Interviewer: The starting design is a nanobody against a pyridoxamine 5'-phosphate oxidase N-terminal domain-containing protein.

The target sequence: MNEEIKKIIEENPLALATINKKGEPDIIAVASVKLKDNKIIITDNYMKTTIENIEYNPNISLVGWNKKMEGYNIRGIAEYFIKGAWIDYVKSIPENKDEPCKGAIVIEIKQYKKSK

The starting binder: QVQLQESGGGLVQAGGSLRLSCAASGRTFSILARGWYRQAPGKEREFVATIDRKGDTGYADSVKGRFTISRDNAKNTVYLQMNSLKPEDTAVYYCAALALEFDEASQELTLIIYWGQGTQVTVSS

Co-folded model of the target and the binder:
Amino acid sequence: MNEEIKKIIEENPLALATINKKGEPDIIAVASVKLKDNKIIITDNYMKTTIENIEYNPNISLVGWNKKMEGYNIRGIAEYFIKGAWIDYVKSIPENKDEPCKGAIVIEIKQYKKSK
Amino acid sequence: QVQLQESGGGLVQAGGSLRLSCAASGRTFSILARGWYRQAPGKEREFVATIDRKGDTGYADSVKGRFTISRDNAKNTVYLQMNSLKPEDTAVYYCAALALEFDEASQELTLIIYWGQGTQVTVSS
Repeated sequence: MNEEIKKIIEENPLALATINKKGEPDIIAVASVKLKDNKIIITDNYMKTTIENIEYNPNISLVGWNKKMEGYNIRGIAEYFIKGAWIDYVKSIPENKDEPCKGAIVIEIKQYKKSK
Repeated sequence: QVQLQESGGGLVQAGGSLRLSCAASGRTFSILARGWYRQAPGKEREFVATIDRKGDTGYADSVKGRFTISRDNAKNTVYLQMNSLKPEDTAVYYCAALALEFDEASQELTLIIYWGQGTQVTVSS
């Protein structure tokens, strides 16, 4: 992973698409996103439908961009954690200090490419 | 699909001004941000200015204070007002639109940049 994608992921809001049981997309804005151990980590504070979708279909699509319109298209496989090392990690993130930190979405990146 | 058409380029003496326009057509509801880039001969295309859906703007350091990006939403048009032009501003100026698209077949979000054909700005000394 290069520094450019890390900055986009960590310093900008992102759009996350998950797929419901009918095969329709649910798209939400996400924040508090980190790149750790080549995985994308999203803190779940108040999500409901998105978590249900991930547990049904772990394939996700994620995009992020900065003010210079530099962006990345990312595909991955998500897992959801409510205890263990990943939840401990998201609770340790300074930006999450006063947040519920209900869970952690951990995404294994399958591919990414810069928007052209 | 978004189509972009620039206009307003030309020849101007150093210290002068030009106003570039970029009209957008097609599926413009998907556009997240509009902007301007430029490419001088023998150089890579470089960022000049952006404006997002909220109206927040960004500028390259080399143009801050001299260039202003604005928009007219009724006309789907963005503008670049270029003042105090210098010979080093000579370039082909491209308008750009960043669009968010979802492909139902692949079920992927995709960020796509649409580009205009470019308009020449030449600043003589």

How does it sit?

Designer: Every structure and outcome here is a computed prediction, with nothing measured in an assay. Numbering is sequential along each chain, not by an antibody scheme. CDR3 lies across the target's strands, placing F102 on A17 and P25, L109 among A15, L16, A17, I27, S61 and V63, and L111 near W65. Binder L32 and L98 also meet target W65, while binder Y37, F47 and T50 engage the target's K67–M69 stretch.

Interviewer: With that as the template, what does L111Y do?

Designer: This leucine rests on target V63, W65 and G71, with a backbone hydrogen bond to N73. The mutation is predicted to be strongly deleterious. No reliable pose emerges, perhaps because tyrosine is too bulky for the space.

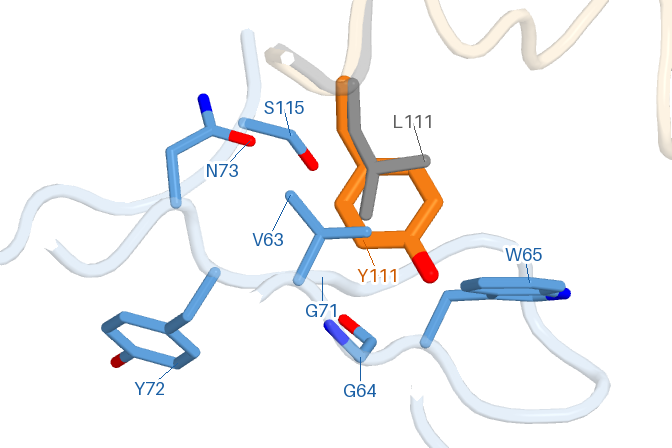
L111Y laid onto the template's pose, with the old side chain gray, the new one orange, and target residues including V63, W65 and G71 blue. In every panel, a dashed line is a polar contact in that particular model; the description keeps to bonds found in a majority of the models.

Interviewer: And T110Y with I113Y?

Designer: In CDR3, T110 grazes target V63 and N73, and I113 leans on target K116. The pair is predicted to be deleterious. Y110 meets target N73, while Y113 touches target M69, S115 and K116 and hydrogen-bonds to M69's backbone. Target K67 gains a salt bridge with binder D56 but loses its hydrogen bond from binder T50, so the rings may shift the fit.

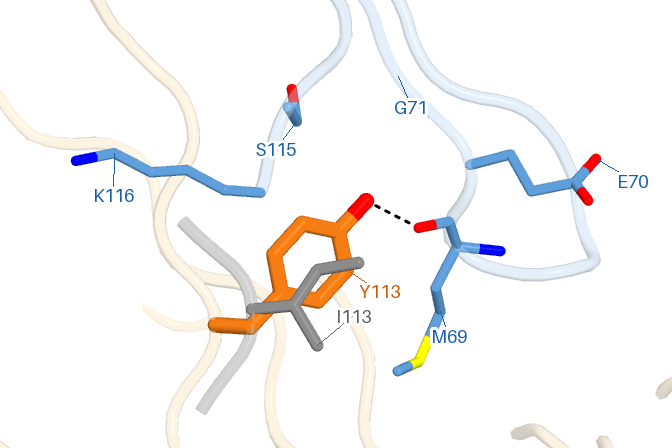
I113Y beside target M69, S115 and K116.

Interviewer: What about T50W with L98Y?

Designer: T50, in CDR2, hydrogen-bonds to the backbone of target K67 and touches M69. L98, in CDR3, lies against target W65 and M69. A strongly deleterious effect is predicted, with no dependable pose. Crowding is plausible, though either mutation could be responsible.

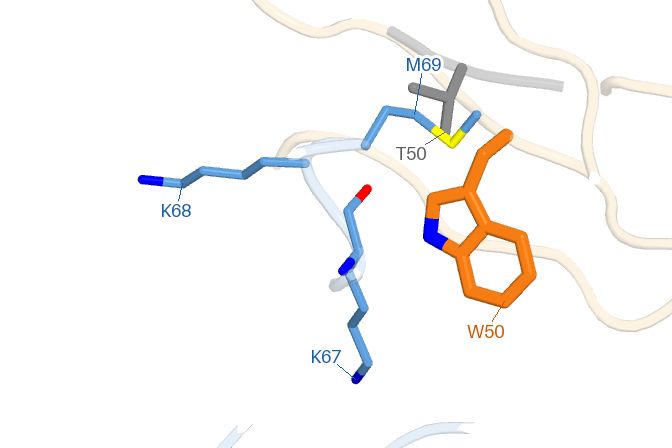
T50W with target K67, K68 and M69.

Interviewer: How does F102W fare?

Designer: The phenylalanine covers target A17 and P25. Tryptophan is predicted to be beneficial, and this variant becomes the template. The larger ring keeps both contacts and reaches target I19, probably burying more nonpolar surface. Binder E108 gains a salt bridge to target K113, although binder Q107 and I113 let go of target I19 and K116, respectively.

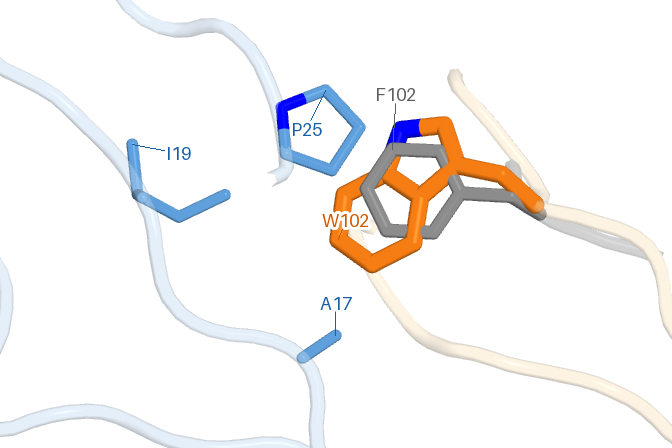
F102W with target A17, I19 and P25.

Interviewer: What happens with L100F and L109H?

Designer: In CDR3, L100 only skims target A15 and V63, whereas L109 sits within that hydrophobic patch and makes a backbone hydrogen bond to target S61. Together the mutations are predicted to be severely deleterious. The binder cannot be placed with confidence. Burying a polar histidine may be costly, but its effect is not isolated.

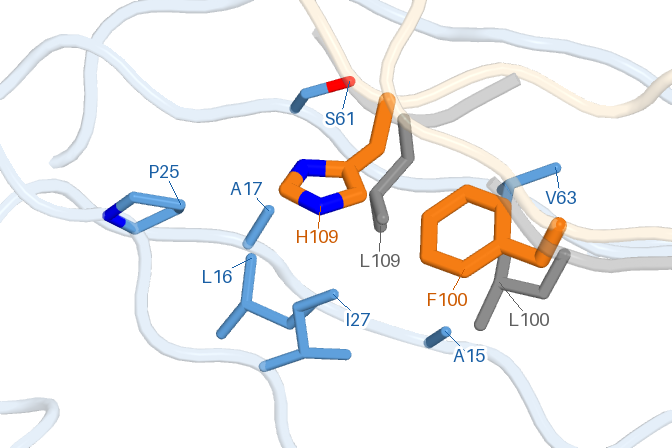
L109H and L100F near target A15, A17, I27 and V63.

Interviewer: And T110S alone?

Designer: Threonine has only glancing contact with target V63 and N73. Serine is predicted to be neutral, so the template stays. It touches them just as lightly, suggesting that threonine's methyl group contributes little.

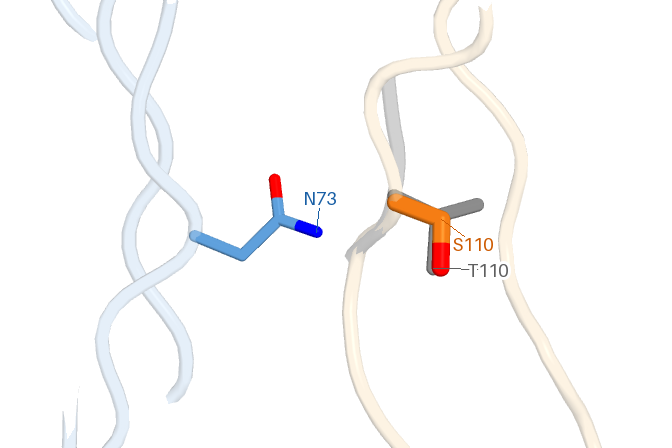
T110S beside target N73.

Interviewer: What about G58A with T110Q?

Designer: G58, in CDR2, has no consistent target contact, and T110 has just those light ones. This variant is predicted to be beneficial, and both mutations enter the template. A58 now rests on target K67, binder T50 shifts its packing from target K67 to M69, and Q110 remains peripheral. Alanine's new contact could explain the gain, but the credit cannot be divided.

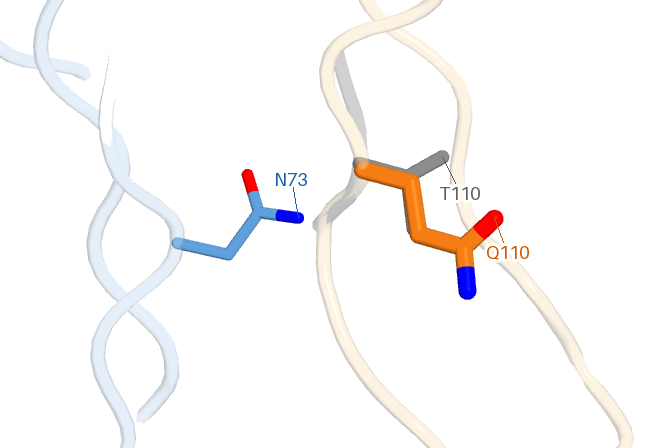
T110Q beside target N73.

Interviewer: What does A33L do?

Designer: This CDR1 alanine scarcely reaches target M69. The prediction is a beneficial change, and leucine is carried forward. It packs against target K67 and M69, while binder A96 and I113 also settle onto M69. The longer side chain seems to fill a gap around the methionine.

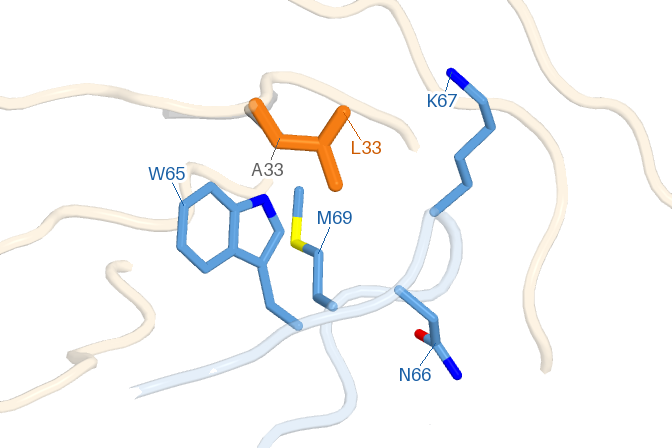
A33L with target W65, K67 and M69.

Interviewer: And T50E with I113Q?

Designer: T50 touches target K67 and hydrogen-bonds to its backbone, and I113 contacts target M69 and K116. The combination is predicted to be strongly deleterious. E50 still touches K67 but loses the hydrogen bond; Q113 keeps K116 and trades packing on M69 for a bond to its backbone. Binder F47 and A58 lose target K68 and K67, respectively. The hold on this loop apparently loosens, even though glutamate's charge complements the lysines.

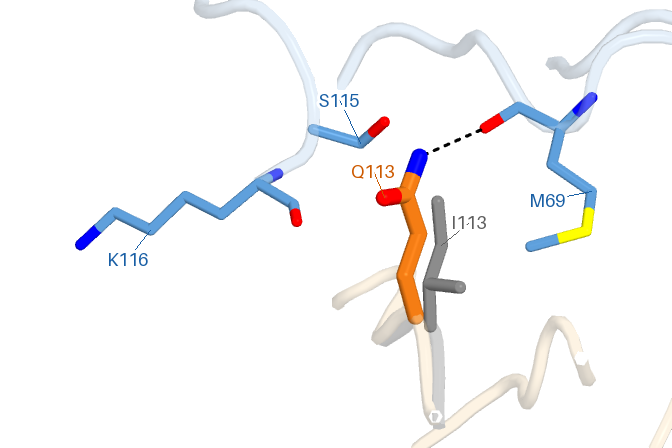
I113Q with target M69, S115 and K116.

Interviewer: How about L111N?

Designer: In this template, the leucine contacts target V63, W65, G71 and S115. Asparagine is predicted to be deleterious. It keeps V63 and hydrogen-bonds with target G64, N73 and S115, but leaves W65 and G71. Those bonds probably fail to repay the lost packing and the cost of stripping water from an amide.

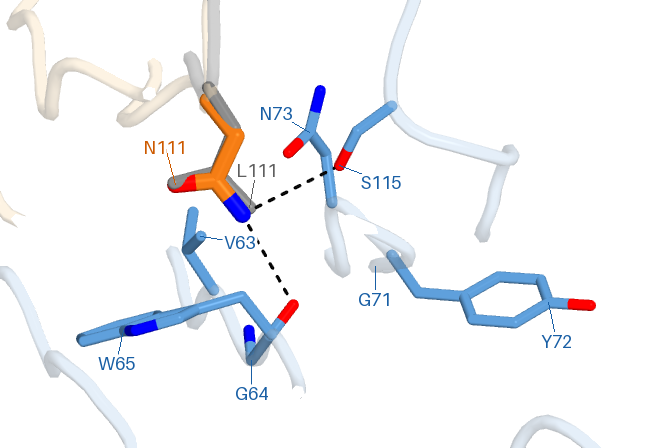
L111N among target V63, G64, W65, N73 and S115.

Interviewer: What comes of W102F with Q110H?

Designer: W102 spans target A17, I19 and P25, while Q110 brushes target N73. The predicted effect is deleterious. F102 sits on target P25 and I27, H110 stays marginal, and binder E108 loses its bridge to target K113. The smaller ring is a likely cause, given F102W, though histidine may contribute.

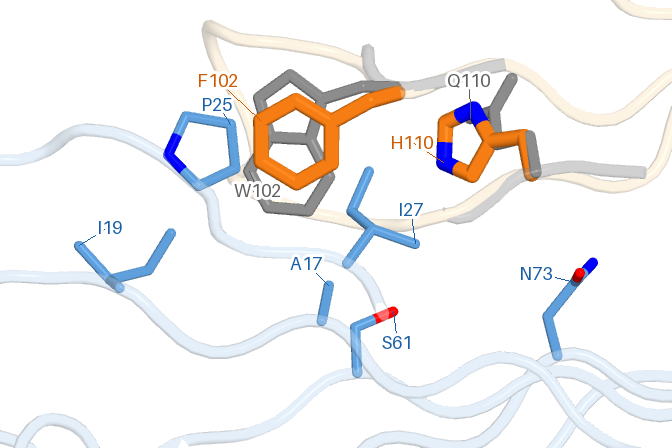
W102F and Q110H with target A17, I19, P25, I27 and N73.

Interviewer: And S106R?

Designer: This CDR3 serine hydrogen-bonds through its backbone to target R75. The swap is predicted to be neutral, leaving the template unchanged. Arginine keeps that bond, presumably because it needs no particular side chain. The bridge from binder E108 to target K113 disappears without evident cost.

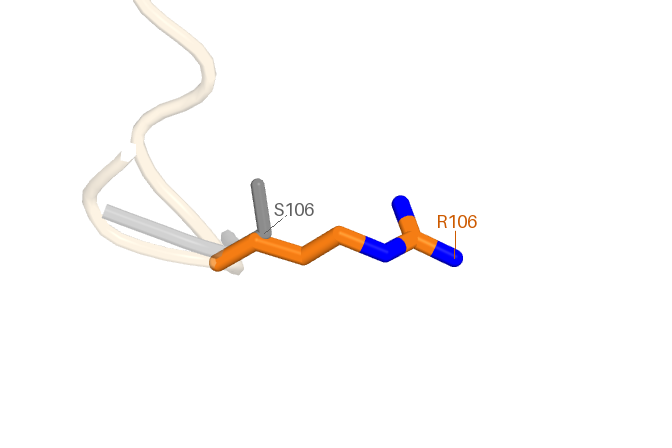
S106R, with no target residue close enough to be drawn.

Interviewer: What about L33I with L109F?

Designer: L33 lies on target K67 and M69, and L109 nestles among target A15, L16, A17, I27 and V63. This pairing is predicted to be highly deleterious. Yet both positions keep their partners, with I33 adding target W65 and F109 adding packing on target S61 and L62. Binder E108 loses target K113 and binder I113 loses target M69, but the contacts do not readily explain so large a drop.

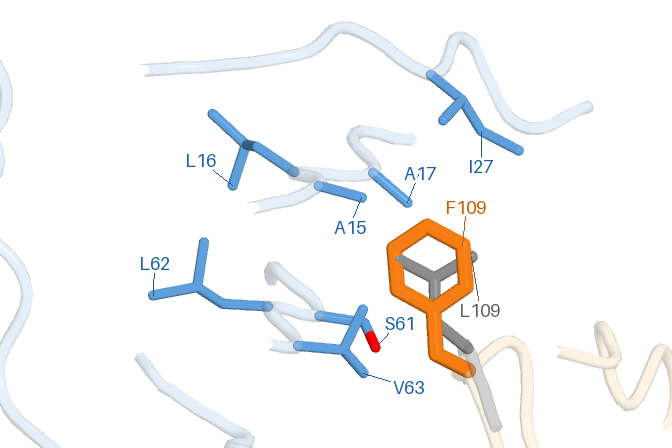
L109F among target A15, L16, A17, I27, L62 and V63.

Interviewer: How does L100P fare?

Designer: The leucine lightly brushes target A15, I27 and V63. Proline is predicted to be deleterious. It makes no lasting target contact, and its constrained backbone may distort CDR3.

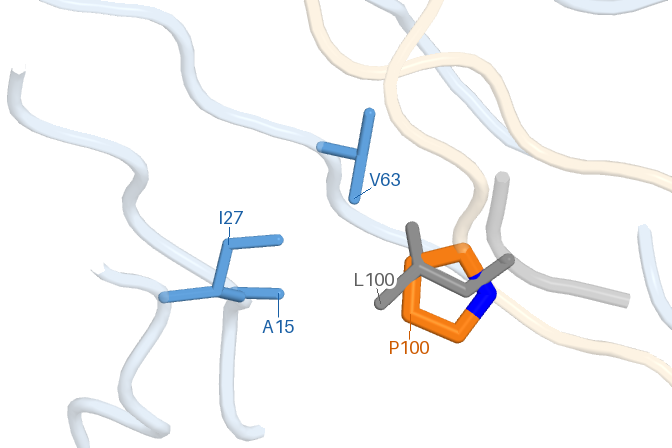
L100P near target A15, I27 and V63.

Interviewer: And W102Y?

Designer: Tryptophan covers target A17, I19 and P25, and replacing it is predicted to be deleterious. Tyrosine sits on target P25 and I27, and binder E108 again loses target K113. A single ring seems too small to span the same patch.

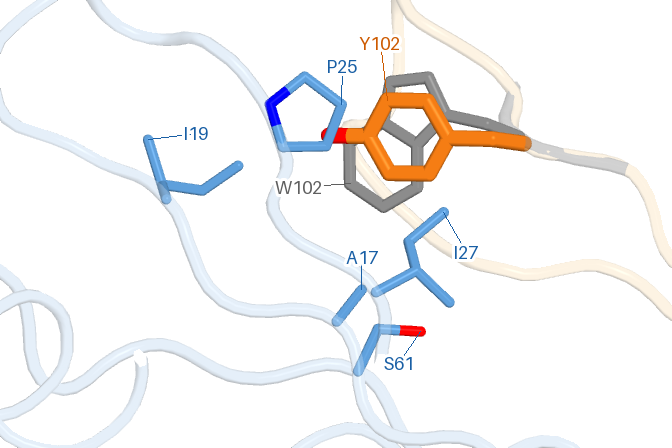
W102Y with target A17, I19, P25 and I27.

Interviewer: Which variant ranks best overall?

Designer: The one carrying A33L, G58A, F102W and T110Q. Together these are predicted to be strongly beneficial relative to the start, with a confidently modelled interface.

Its sequence: QVQLQESGGGLVQAGGSLRLSCAASGRTFSILLRGWYRQAPGKEREFVATIDRKGDTAYADSVKGRFTISRDNAKNTVYLQMNSLKPEDTAVYYCAALALEWDEASQELQLIIYWGQGTQVTVSS

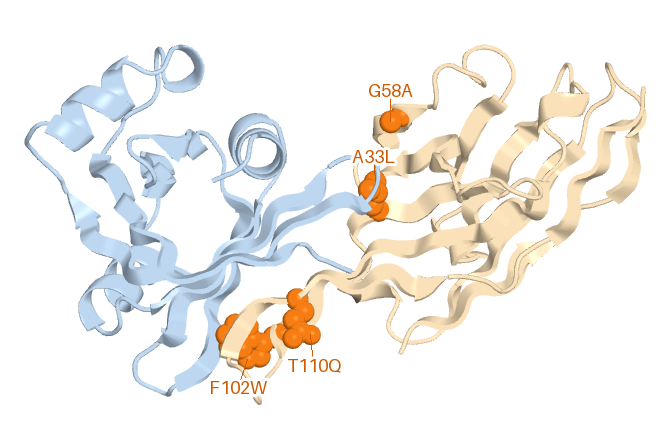
The whole final complex, with the target pale blue, the binder pale orange, and side chains that differ from the start as orange spheres.

Interviewer: What does this target want from a binder?

Designer: The predictions favor closely fitted hydrophobic side chains on the target's strands: tryptophan at binder position 102 over target A17, I19 and P25, and leucines at binder 109 and 111 around target V63. Nearby, binder E108 and the backbone of S106 engage target R75.

Around the target's W65–M69 stretch, they favor packing from binder L32, L33, F47, A58, L98 and I113, with Y37 and T50 hydrogen-bonding to the target backbone. Binder position 106 tolerates arginine, and 110 accepts serine or glutamine.

They disfavor smaller rings at 102, tyrosine or asparagine at 111, and proline at 100. Bulkier or more polar replacements at 50, 98, 109 and 113 also look risky, though that evidence comes only from paired mutations. Extra contacts alone do not ensure better predicted binding: the side chain's size and chemistry have to suit the site.